# Side-chain replacements in a minibinder against a halobacterial DUF2267 protein

The binder covers a largely helical surface of a DUF2267 domain-containing protein from Halobacteria, where valine, leucine and threonine side chains lie among arginines and acidic residues. The binder has 68 residues and meets this surface with two helices.

Target sequence: MERESILDGIQRRATFDSRWEAERAVLATLRTLGEYVSEKQVDKLATRLPPQFGDALTERSGRSPRSYSVDGFVVRVAQREGHDVSTTEALVHVRATLATLADLDLQVELAEVRKQLPEEFETLFGTQGLRAE

Starting binder sequence: DDEEEIEYLEEELRALIAILERLLKRLKAADEGNDEAKAERLRRVIFLVIKLIPYVIAKLAKKIRRQQ

Co-folded model of the target and the binder:
């Protein structure tokens, strides 16, 4: 899976003004997500990602998250993006990131990730799978 | 291009509306069952989704203007 394909998809979905914003959003999302997912599933997903993004996902693996709520997750993403990104913007970025990865043939891996997250986190994934069938 | 981005934003808006509808049904069920902890969690998630809808609408409106 190519880095440019991921950034293209996210940039279109979240309508970023620059590639740098898209990159920061992806990295922040993956770093935060890695805190919630088992090391085994992190390793499986990271193998499918470009090295930079796989490294981000793995960086926090094996650690416990600071919050198990979806609003806490989104706050952490906004904080990691920096640049005064709001929680509303960060939620758009998270949803765009996950939708892009699902469209780029990671739907099975993301379904396994989704199972490891608290129920309210289904809001992060939306209806991405409905377009496939 | 702008047409593809508009399509993604429209799809996102439809998805958020569907999500909100499902969350409101779950909130009603939690209230009827006197599950206060679940109701409070649902209210927080509903608030996030409600804030996102006008944000997506604003982005969509902006993209439509650029096409013209």
């Amino acid at each position: 899976m190519e880095r440019e394909s991921i950034l293209d998809g996210i940039q279109r979905r979240a309508t970023f003004d620059s590639r740098w914003e898209a990159e920061r959003a992806v990295l922040a999302t993956l770093r935060t997500l890695g805190e919630y997912v088992s090391e085994k599933q992190v390793d499986k997903l990271a193998t499918r990602l470009p090295p930079q993004f796989g490294d981000a996902l793995t960086e926090r693996s094996g650690r416990s998250p600071r919050s198990y709520s979806v609003d806490g997750f989104v706050v952490r993403v906004a904080q990691r993006e920096g640049h005064d990104v709001s929680t509303t913007e960060a939620l758009v970025h998270v949803r765009a990131t996950l939708a892009t990865l699902a469209d780029l043939d990671l739907q099975v891996e993301l379904a396994e990730v989704r199972k490891q997250l608290p129920e309210e986190f289904e809001t992060l994934f939306g209806t991405q799978g409905l377009r496939a069938e | 291009d702008d047409e593809e981005e508009i399509e993604y934003l429209e799809e996102e808006l439809r998805a958020l509306i569907a999500i909100l509808e499902r969350l409101l049904k779950r909130l009603k069920a939690a209230d009827e069952g006197n599950d206060e902890a679940k109701a409070e969690r649902l209210r927080r998630v509903i608030f996030l989704v409600i804030k996102l809808i006008p944000y997506v609408i604003a982005k969509l409106a902006k993209k439509i203007r650029r096409q013209q």

In the binder's first helix, Glu4, Glu12 and Arg26 form salt bridges with target Arg12, Arg95 and Glu122, respectively. In the second, Arg44 pairs with target Asp71, while Leu52 rests against target Thr88, Leu91 and Val92.

All structures and outcomes here are computed predictions, and none has been confirmed by experiment. Each variant is compared with the parent, meaning the best design up to that point. Residues belong to the binder unless identified as the target's.

## Tyr8 to Leu and Leu42 to Thr

Predicted affinity following Tyr8 to Leu and Leu42 to Thr turns out much higher. Leu8 lies against target Arg12 and Arg13, as the tyrosine does, and position 42 has no stable contact in either form. Elsewhere, Leu48 gains target Val70 and Val49 gains target Thr123, while Tyr55 loses target Thr88 and Glu89. Leucine may fit the aliphatic stems of the arginines better, although the two replacements cannot be separated. This variant becomes the parent.

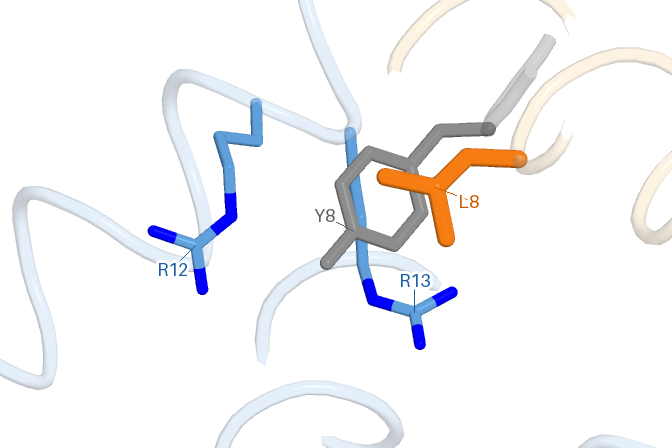
Tyr8 to Leu beside target Arg12 and Arg13, with the old side chain in gray, the new one in orange and target residues in blue. Each close-up shows one of several predicted models, with close polar atoms joined by dashes; a bond that most other predictions lack is treated as absent in the text.

## Arg26 to Lys and Leu48 to Met

Once Arg26 to Lys and Leu48 to Met are introduced, the design is predicted to become a weaker binder. Arg26 bridges target Glu119 and Glu122, whereas lysine pairs only with the former, and Arg22 also loses its bridge to target Glu122. Met48 keeps the leucine's partners and adds target Val74. The reduced charge pairing may outweigh that added packing, and the parent is retained.

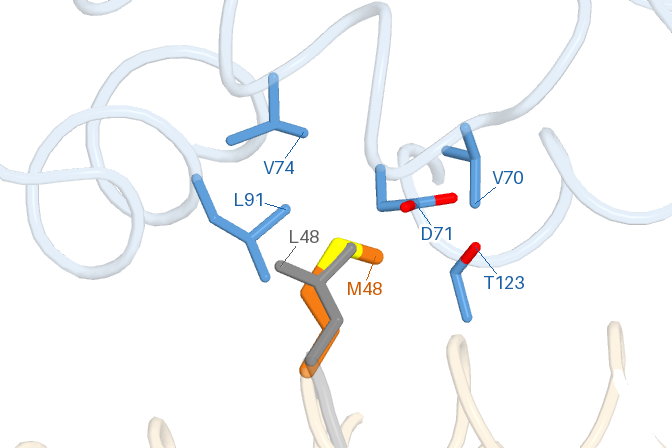
Leu48 to Met among target Val70, Asp71, Val74 and Leu91.

## Ile19 to Trp and Val45 to Ala

Introduced together, Ile19 to Trp and Val45 to Ala give a computed affinity that is severely compromised. In the parent, both residues touch target Thr123, and Val45 also meets target Val70 and Glu120. The variant cannot be placed reliably on the target, so crowding by tryptophan and lost packing at alanine remain only possibilities. Neither replacement is adopted here.

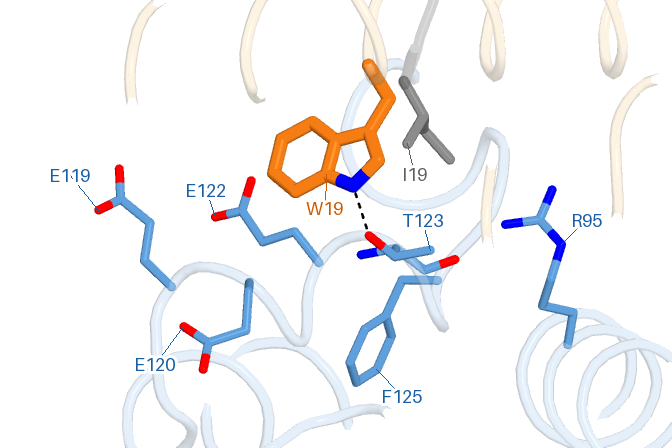
Ile19 to Trp near target Arg95, Glu122, Thr123 and Phe125.

## Glu4 to Trp and Leu48 to Met

If we introduce Glu4 to Trp and Leu48 to Met, we see looser predicted binding. Trp4 gives up the salt bridge to target Arg12 and finds no lasting partner. Met48 trades target Val70 for Val74, and Val45 loses target Glu120. Either replacement could account for the decline, and the parent stands.

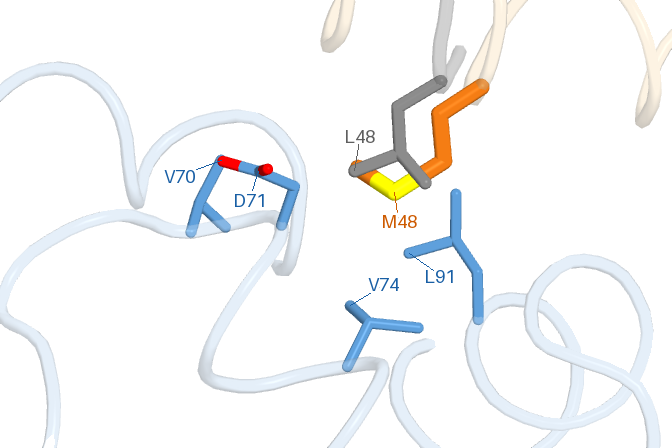
Leu48 to Met with target Val70, Asp71, Val74 and Leu91.

## Glu5 to Gln and Arg41 to His

Modelled affinity following Glu5 to Gln and Arg41 to His turns out lower. Position 5 only grazes the target before and after. His41 packs against target Ser69 and Glu120 and hydrogen-bonds to the latter, which Arg41 merely brushes. These added contacts do not explain the result, though each replacement removes a charge near an opposite one on the target. The parent is kept.

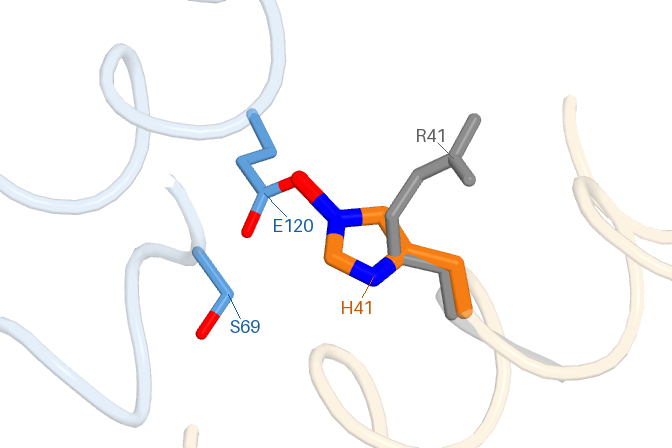
Arg41 to His beside target Ser69 and Glu120.

## Leu8 to Phe and Ile19 to Asp

With Leu8 to Phe and Ile19 to Asp in place, the design is expected to become a much weaker binder. Phe8 retains target Arg12 and Arg13. Asp19 exchanges packing against target Thr123 for a salt bridge to target Arg95, while Leu48 and Leu52 lose target Val70 and Val92, respectively. The new bridge may not repay the cost of stripping water from a carboxylate at a formerly nonpolar position. The variant is dropped.

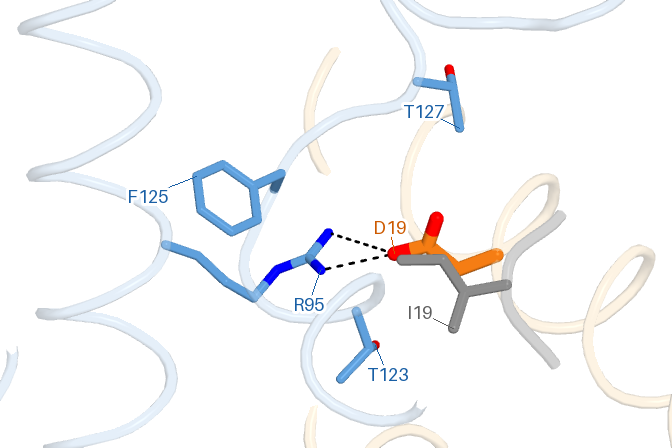
Ile19 to Asp near target Arg95, Thr123, Phe125 and Thr127.

## Ala15 to Val and Leu48 to Gln

Ala15 to Val and Leu48 to Gln give a predicted affinity that is sharply reduced. In the parent, Ala15 skims target Arg95 and Thr127, and Leu48 sits against target Val70, Asp71 and Leu91. No dependable binding arrangement emerges for the variant. A polar amide may suit the largely nonpolar site at position 48 poorly, but Val15 could also contribute. The parent remains.

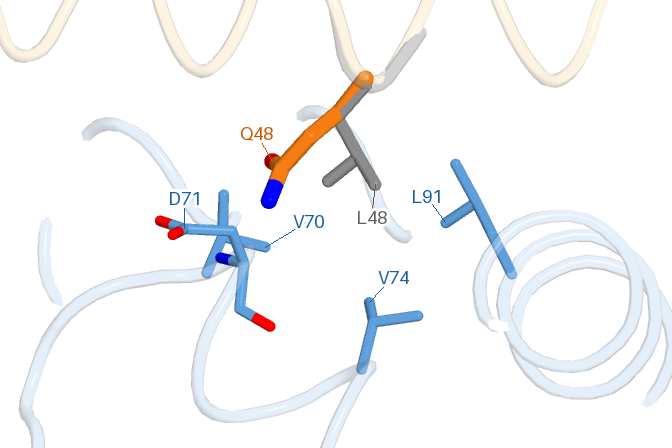
Leu48 to Gln, with the variant laid onto the parent's pose, near target Val70, Asp71, Val74 and Leu91.

## Leu8 to Thr and Glu11 to Tyr

If we introduce Leu8 to Thr and Glu11 to Tyr, modelled binding is far looser. Thr8 keeps target Arg13 but loses target Arg12, and Leu48 loses target Val70. Position 11 has no consistent partner in either form. Threonine is shorter than leucine and less favorable in a helix, which may explain part of the loss. Neither replacement is kept.

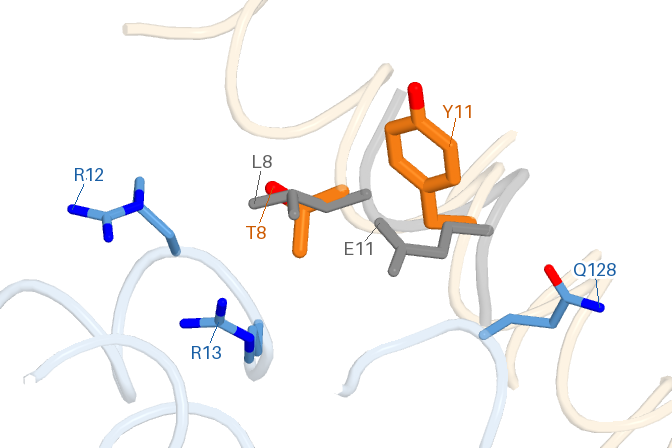
Leu8 to Thr and Glu11 to Tyr with target Arg12, Arg13 and Gln128.

## Glu4 to Val and Arg41 to Lys

Computed affinity following Glu4 to Val and Arg41 to Lys turns out essentially unchanged. Val4 leaves only a glancing contact in place of the salt bridge to target Arg12, which suggests that this bridge is dispensable. Lys41 preserves the arginine's positive charge and its marginal contact with target Glu120. The parent stays as it is.

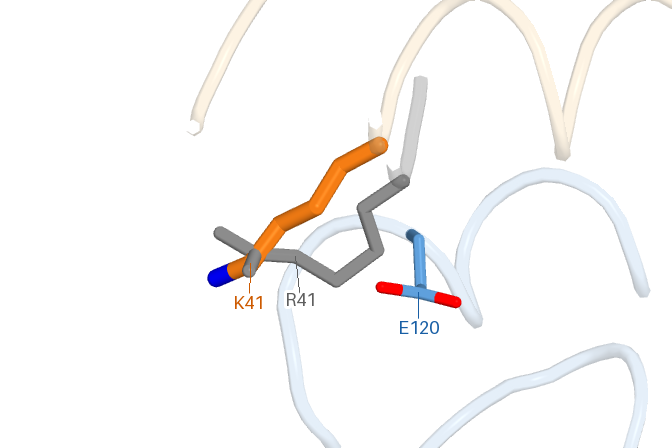
Arg41 to Lys beside target Glu120.

## Ala15 to Thr and Lys38 to Arg

Once Ala15 to Thr and Lys38 to Arg are introduced, the design is predicted to bind neither more tightly nor more weakly. Thr15 settles against target Gly126 and Thr127, whereas alanine hardly reaches the target. Arg38 forms a salt bridge to target Glu119 that lysine lacks. The added contacts bring no evident net benefit, and the parent is retained.

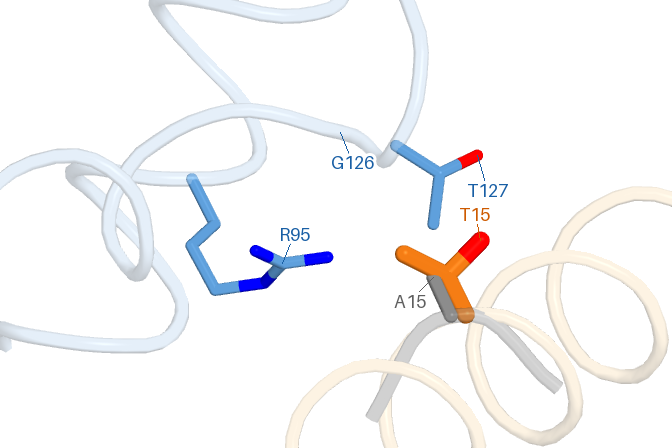
Ala15 to Thr near target Arg95, Gly126 and Thr127.

## Glu12 to Trp and Arg26 to Val

Introduced into the parent, Glu12 to Trp and Arg26 to Val leave the expected affinity greatly compromised. Trp12 packs against target Val92 and Arg95 and hydrogen-bonds to the backbone of target Arg13, but the salt bridge to target Arg95 is gone. Val26 cannot sustain the bridges to target Glu119 and Glu122. The binder shifts, with Glu4, Leu16 and Leu48 losing contacts as Lys38 and Tyr55 gain them. The lost charge pairs plausibly hold the first helix in register. The variant is set aside.

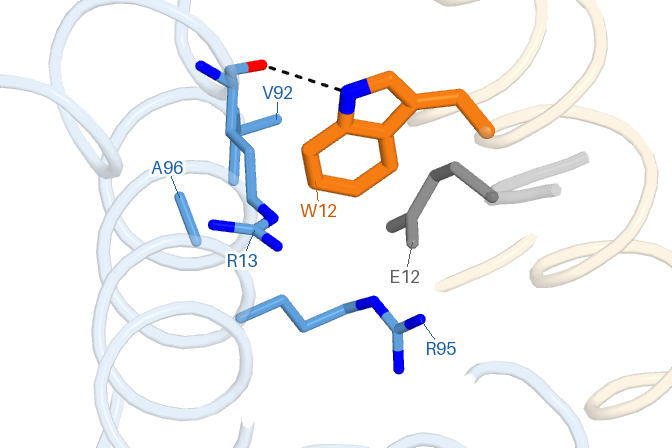
Glu12 to Trp among target Arg13, Val92, Arg95 and Ala96.

## Arg44 to Lys and Lys51 to His

If we introduce Arg44 to Lys and Lys51 to His, we see much looser computed binding. Lys44 does not reproduce the salt bridge to target Asp71, and His51 loses a faint contact with target Thr88. The bridge is the likelier cause, suggesting that arginine's reach and broad guanidinium group matter beyond charge alone. The parent stands.

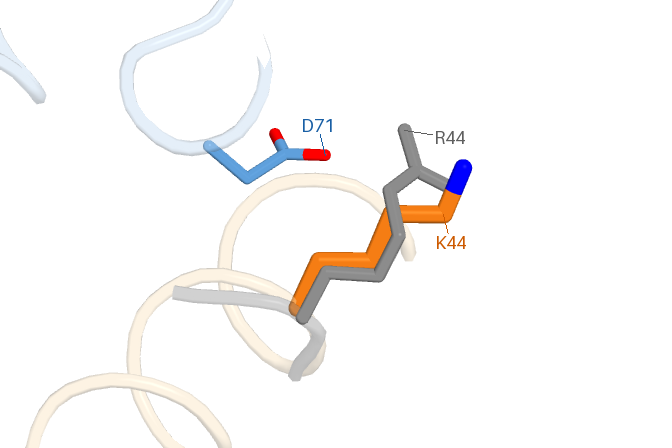
Arg44 to Lys beside target Asp71.

## Arg44 to His and Leu52 to Tyr

Predicted affinity following Arg44 to His and Leu52 to Tyr turns out far lower. The variant's position on the target is uncertain, so any explanation rests on the parent. Histidine is probably too short and too weakly charged to pair with target Asp71, and tyrosine may not fit where Leu52 meets target Thr88, Leu91 and Val92. Neither is carried forward.

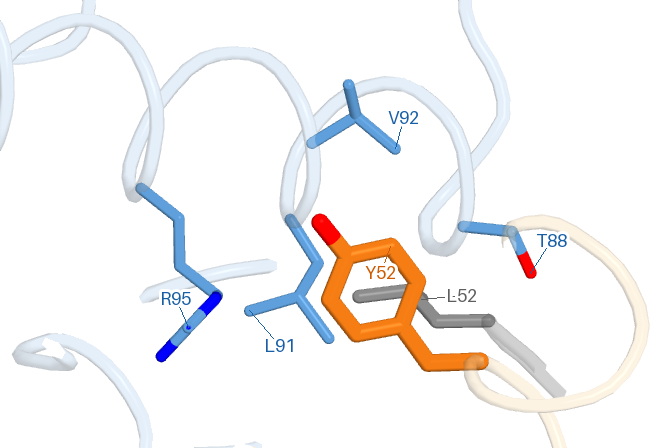
Leu52 to Tyr near target Thr88, Leu91, Val92 and Arg95.

## Leu48 to Phe and Lys59 to Ala

With Leu48 to Phe and Lys59 to Ala in place, the design is modelled as a weaker binder. Phe48 exchanges target Val70 for Val74, and Ala59 loses the hydrogen bond to target Thr15. Val45 loses target Thr123 and Leu52 loses target Val92, although Glu5 and Arg44 gain contacts. The ring may disturb neighboring packing, or the missing hydrogen bond may matter. The parent is kept.

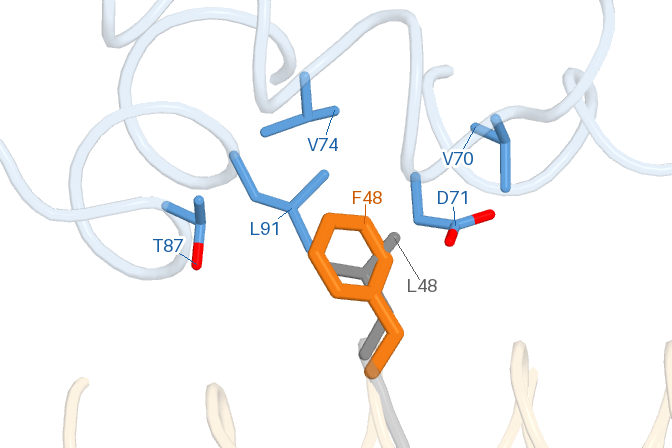
Leu48 to Phe among target Val70, Asp71, Val74 and Leu91.

## Ala18 to Val and Arg22 to Phe

Ala18 to Val and Arg22 to Phe give a predicted affinity that is improved. Val18 packs against target Thr127, which alanine only skims. Phe22 replaces the salt bridge to target Glu122 with packing against that residue and target Leu130. Glu5 and Leu9 gain target Thr15, while Leu48 loses target Leu91 and Val49 loses target Thr123. The target's C-terminal segment appears to favor nonpolar cover, though neither replacement is tested alone. This variant becomes the parent.

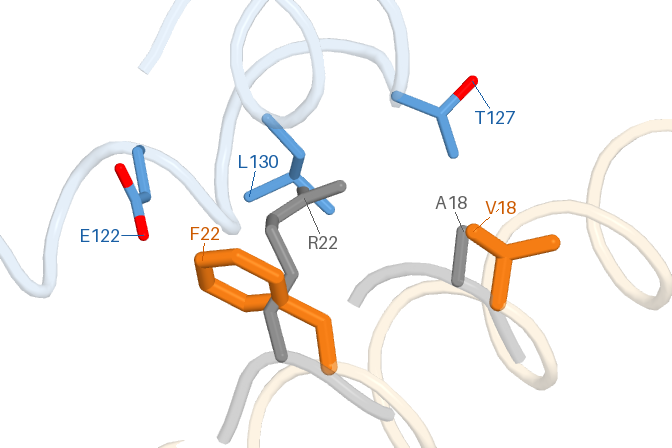
Arg22 to Phe and Ala18 to Val with target Glu122, Thr127 and Leu130.

## Leu8 to Tyr and Arg41 to Gln

If we introduce Leu8 to Tyr and Arg41 to Gln, expected binding is looser. Tyr8 keeps target Arg12 and Arg13, Gln41 adds a hydrogen bond to the existing packing against target Glu120, and Leu52 gains target Thr88. The contacts leave the decline unexplained, but it is consistent with a preference for leucine at position 8, positive charge at position 41, or both. The parent remains.

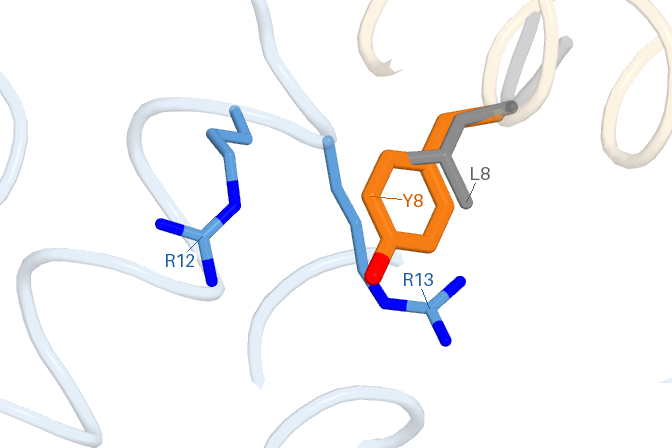
Leu8 to Tyr beside target Arg12 and Arg13.

## Lys38 to Arg and Val45 to Ala

Computed affinity following Lys38 to Arg and Val45 to Ala turns out higher. Both positions lose contacts: Arg38 lacks the lysine's salt bridge to target Glu119, and Ala45 keeps target Glu120 but loses target Thr123. However, Phe22 gains target Glu119, Leu23 gains target Glu120 and Arg41 gains target Ser69, while Glu4, Glu5 and Leu9 lose packing.

A smaller residue at position 45 may let this end of the binder settle closer, although Arg38 may also contribute. The result suggests that the earlier loss with Ala45 owes more to Trp19, with the caveat that the parents differ. Both replacements are kept.

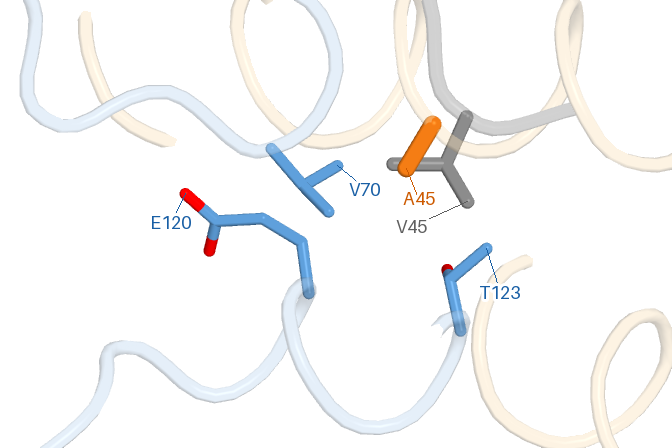
Val45 to Ala near target Val70, Glu120 and Thr123.

## The combined replacements

This last variant is the best design overall and is predicted to bind far more tightly than the starting binder, with a confidently modelled interface. It differs from the start at Leu8, Val18, Phe22, Arg38, Thr42 and Ala45.

Final binder sequence: DDEEEIELLEEELRALIVILEFLLKRLKAADEGNDEARAERTRRAIFLVIKLIPYVIAKLAKKIRRQQ

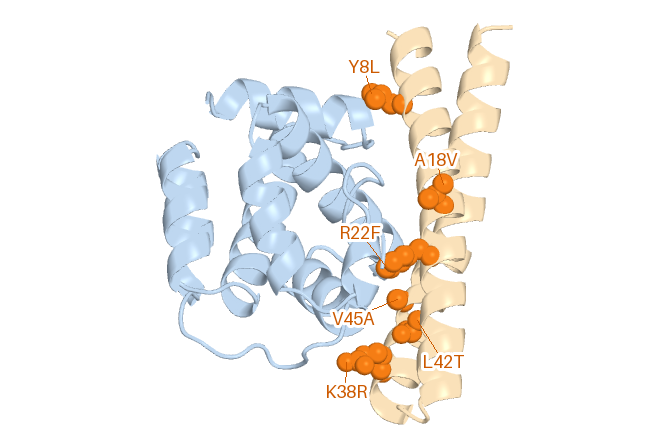
The whole final complex, with the target in pale blue, the binder in pale orange and side chains that differ from the start as orange spheres.

## What this target wants from a binder

The predictions favor well-fitted nonpolar side chains flanked by complementary charges, although each preference is inferred from paired replacements. On the first helix, they favor Leu8 against target Arg12 and Arg13, Val18 against target Thr127, and Phe22 against target Glu119, Glu122 and Leu130. On the second, they favor a small Ala45 beside target Glu120, with Leu48 and Leu52 against target Val70 and Leu91, respectively.

The favored charge pairs are Glu12 with target Arg95, Arg26 with target Glu119, Arg44 with target Asp71, and a positive residue at position 41 near target Glu120. Lys59 supplies a hydrogen bond to target Thr15, while the Glu4 bridge appears optional.

The predictions disfavor designs with tryptophan or aspartate at position 19, an aromatic residue or threonine at 8, methionine, glutamine or phenylalanine at 48, or tyrosine at 52. They also disfavor those that replace Glu12, Arg26 or Arg44, even when lysine stands in for arginine. Added contacts alone are a poor guide on this surface, where a side chain's size, reach and charge appear to matter more.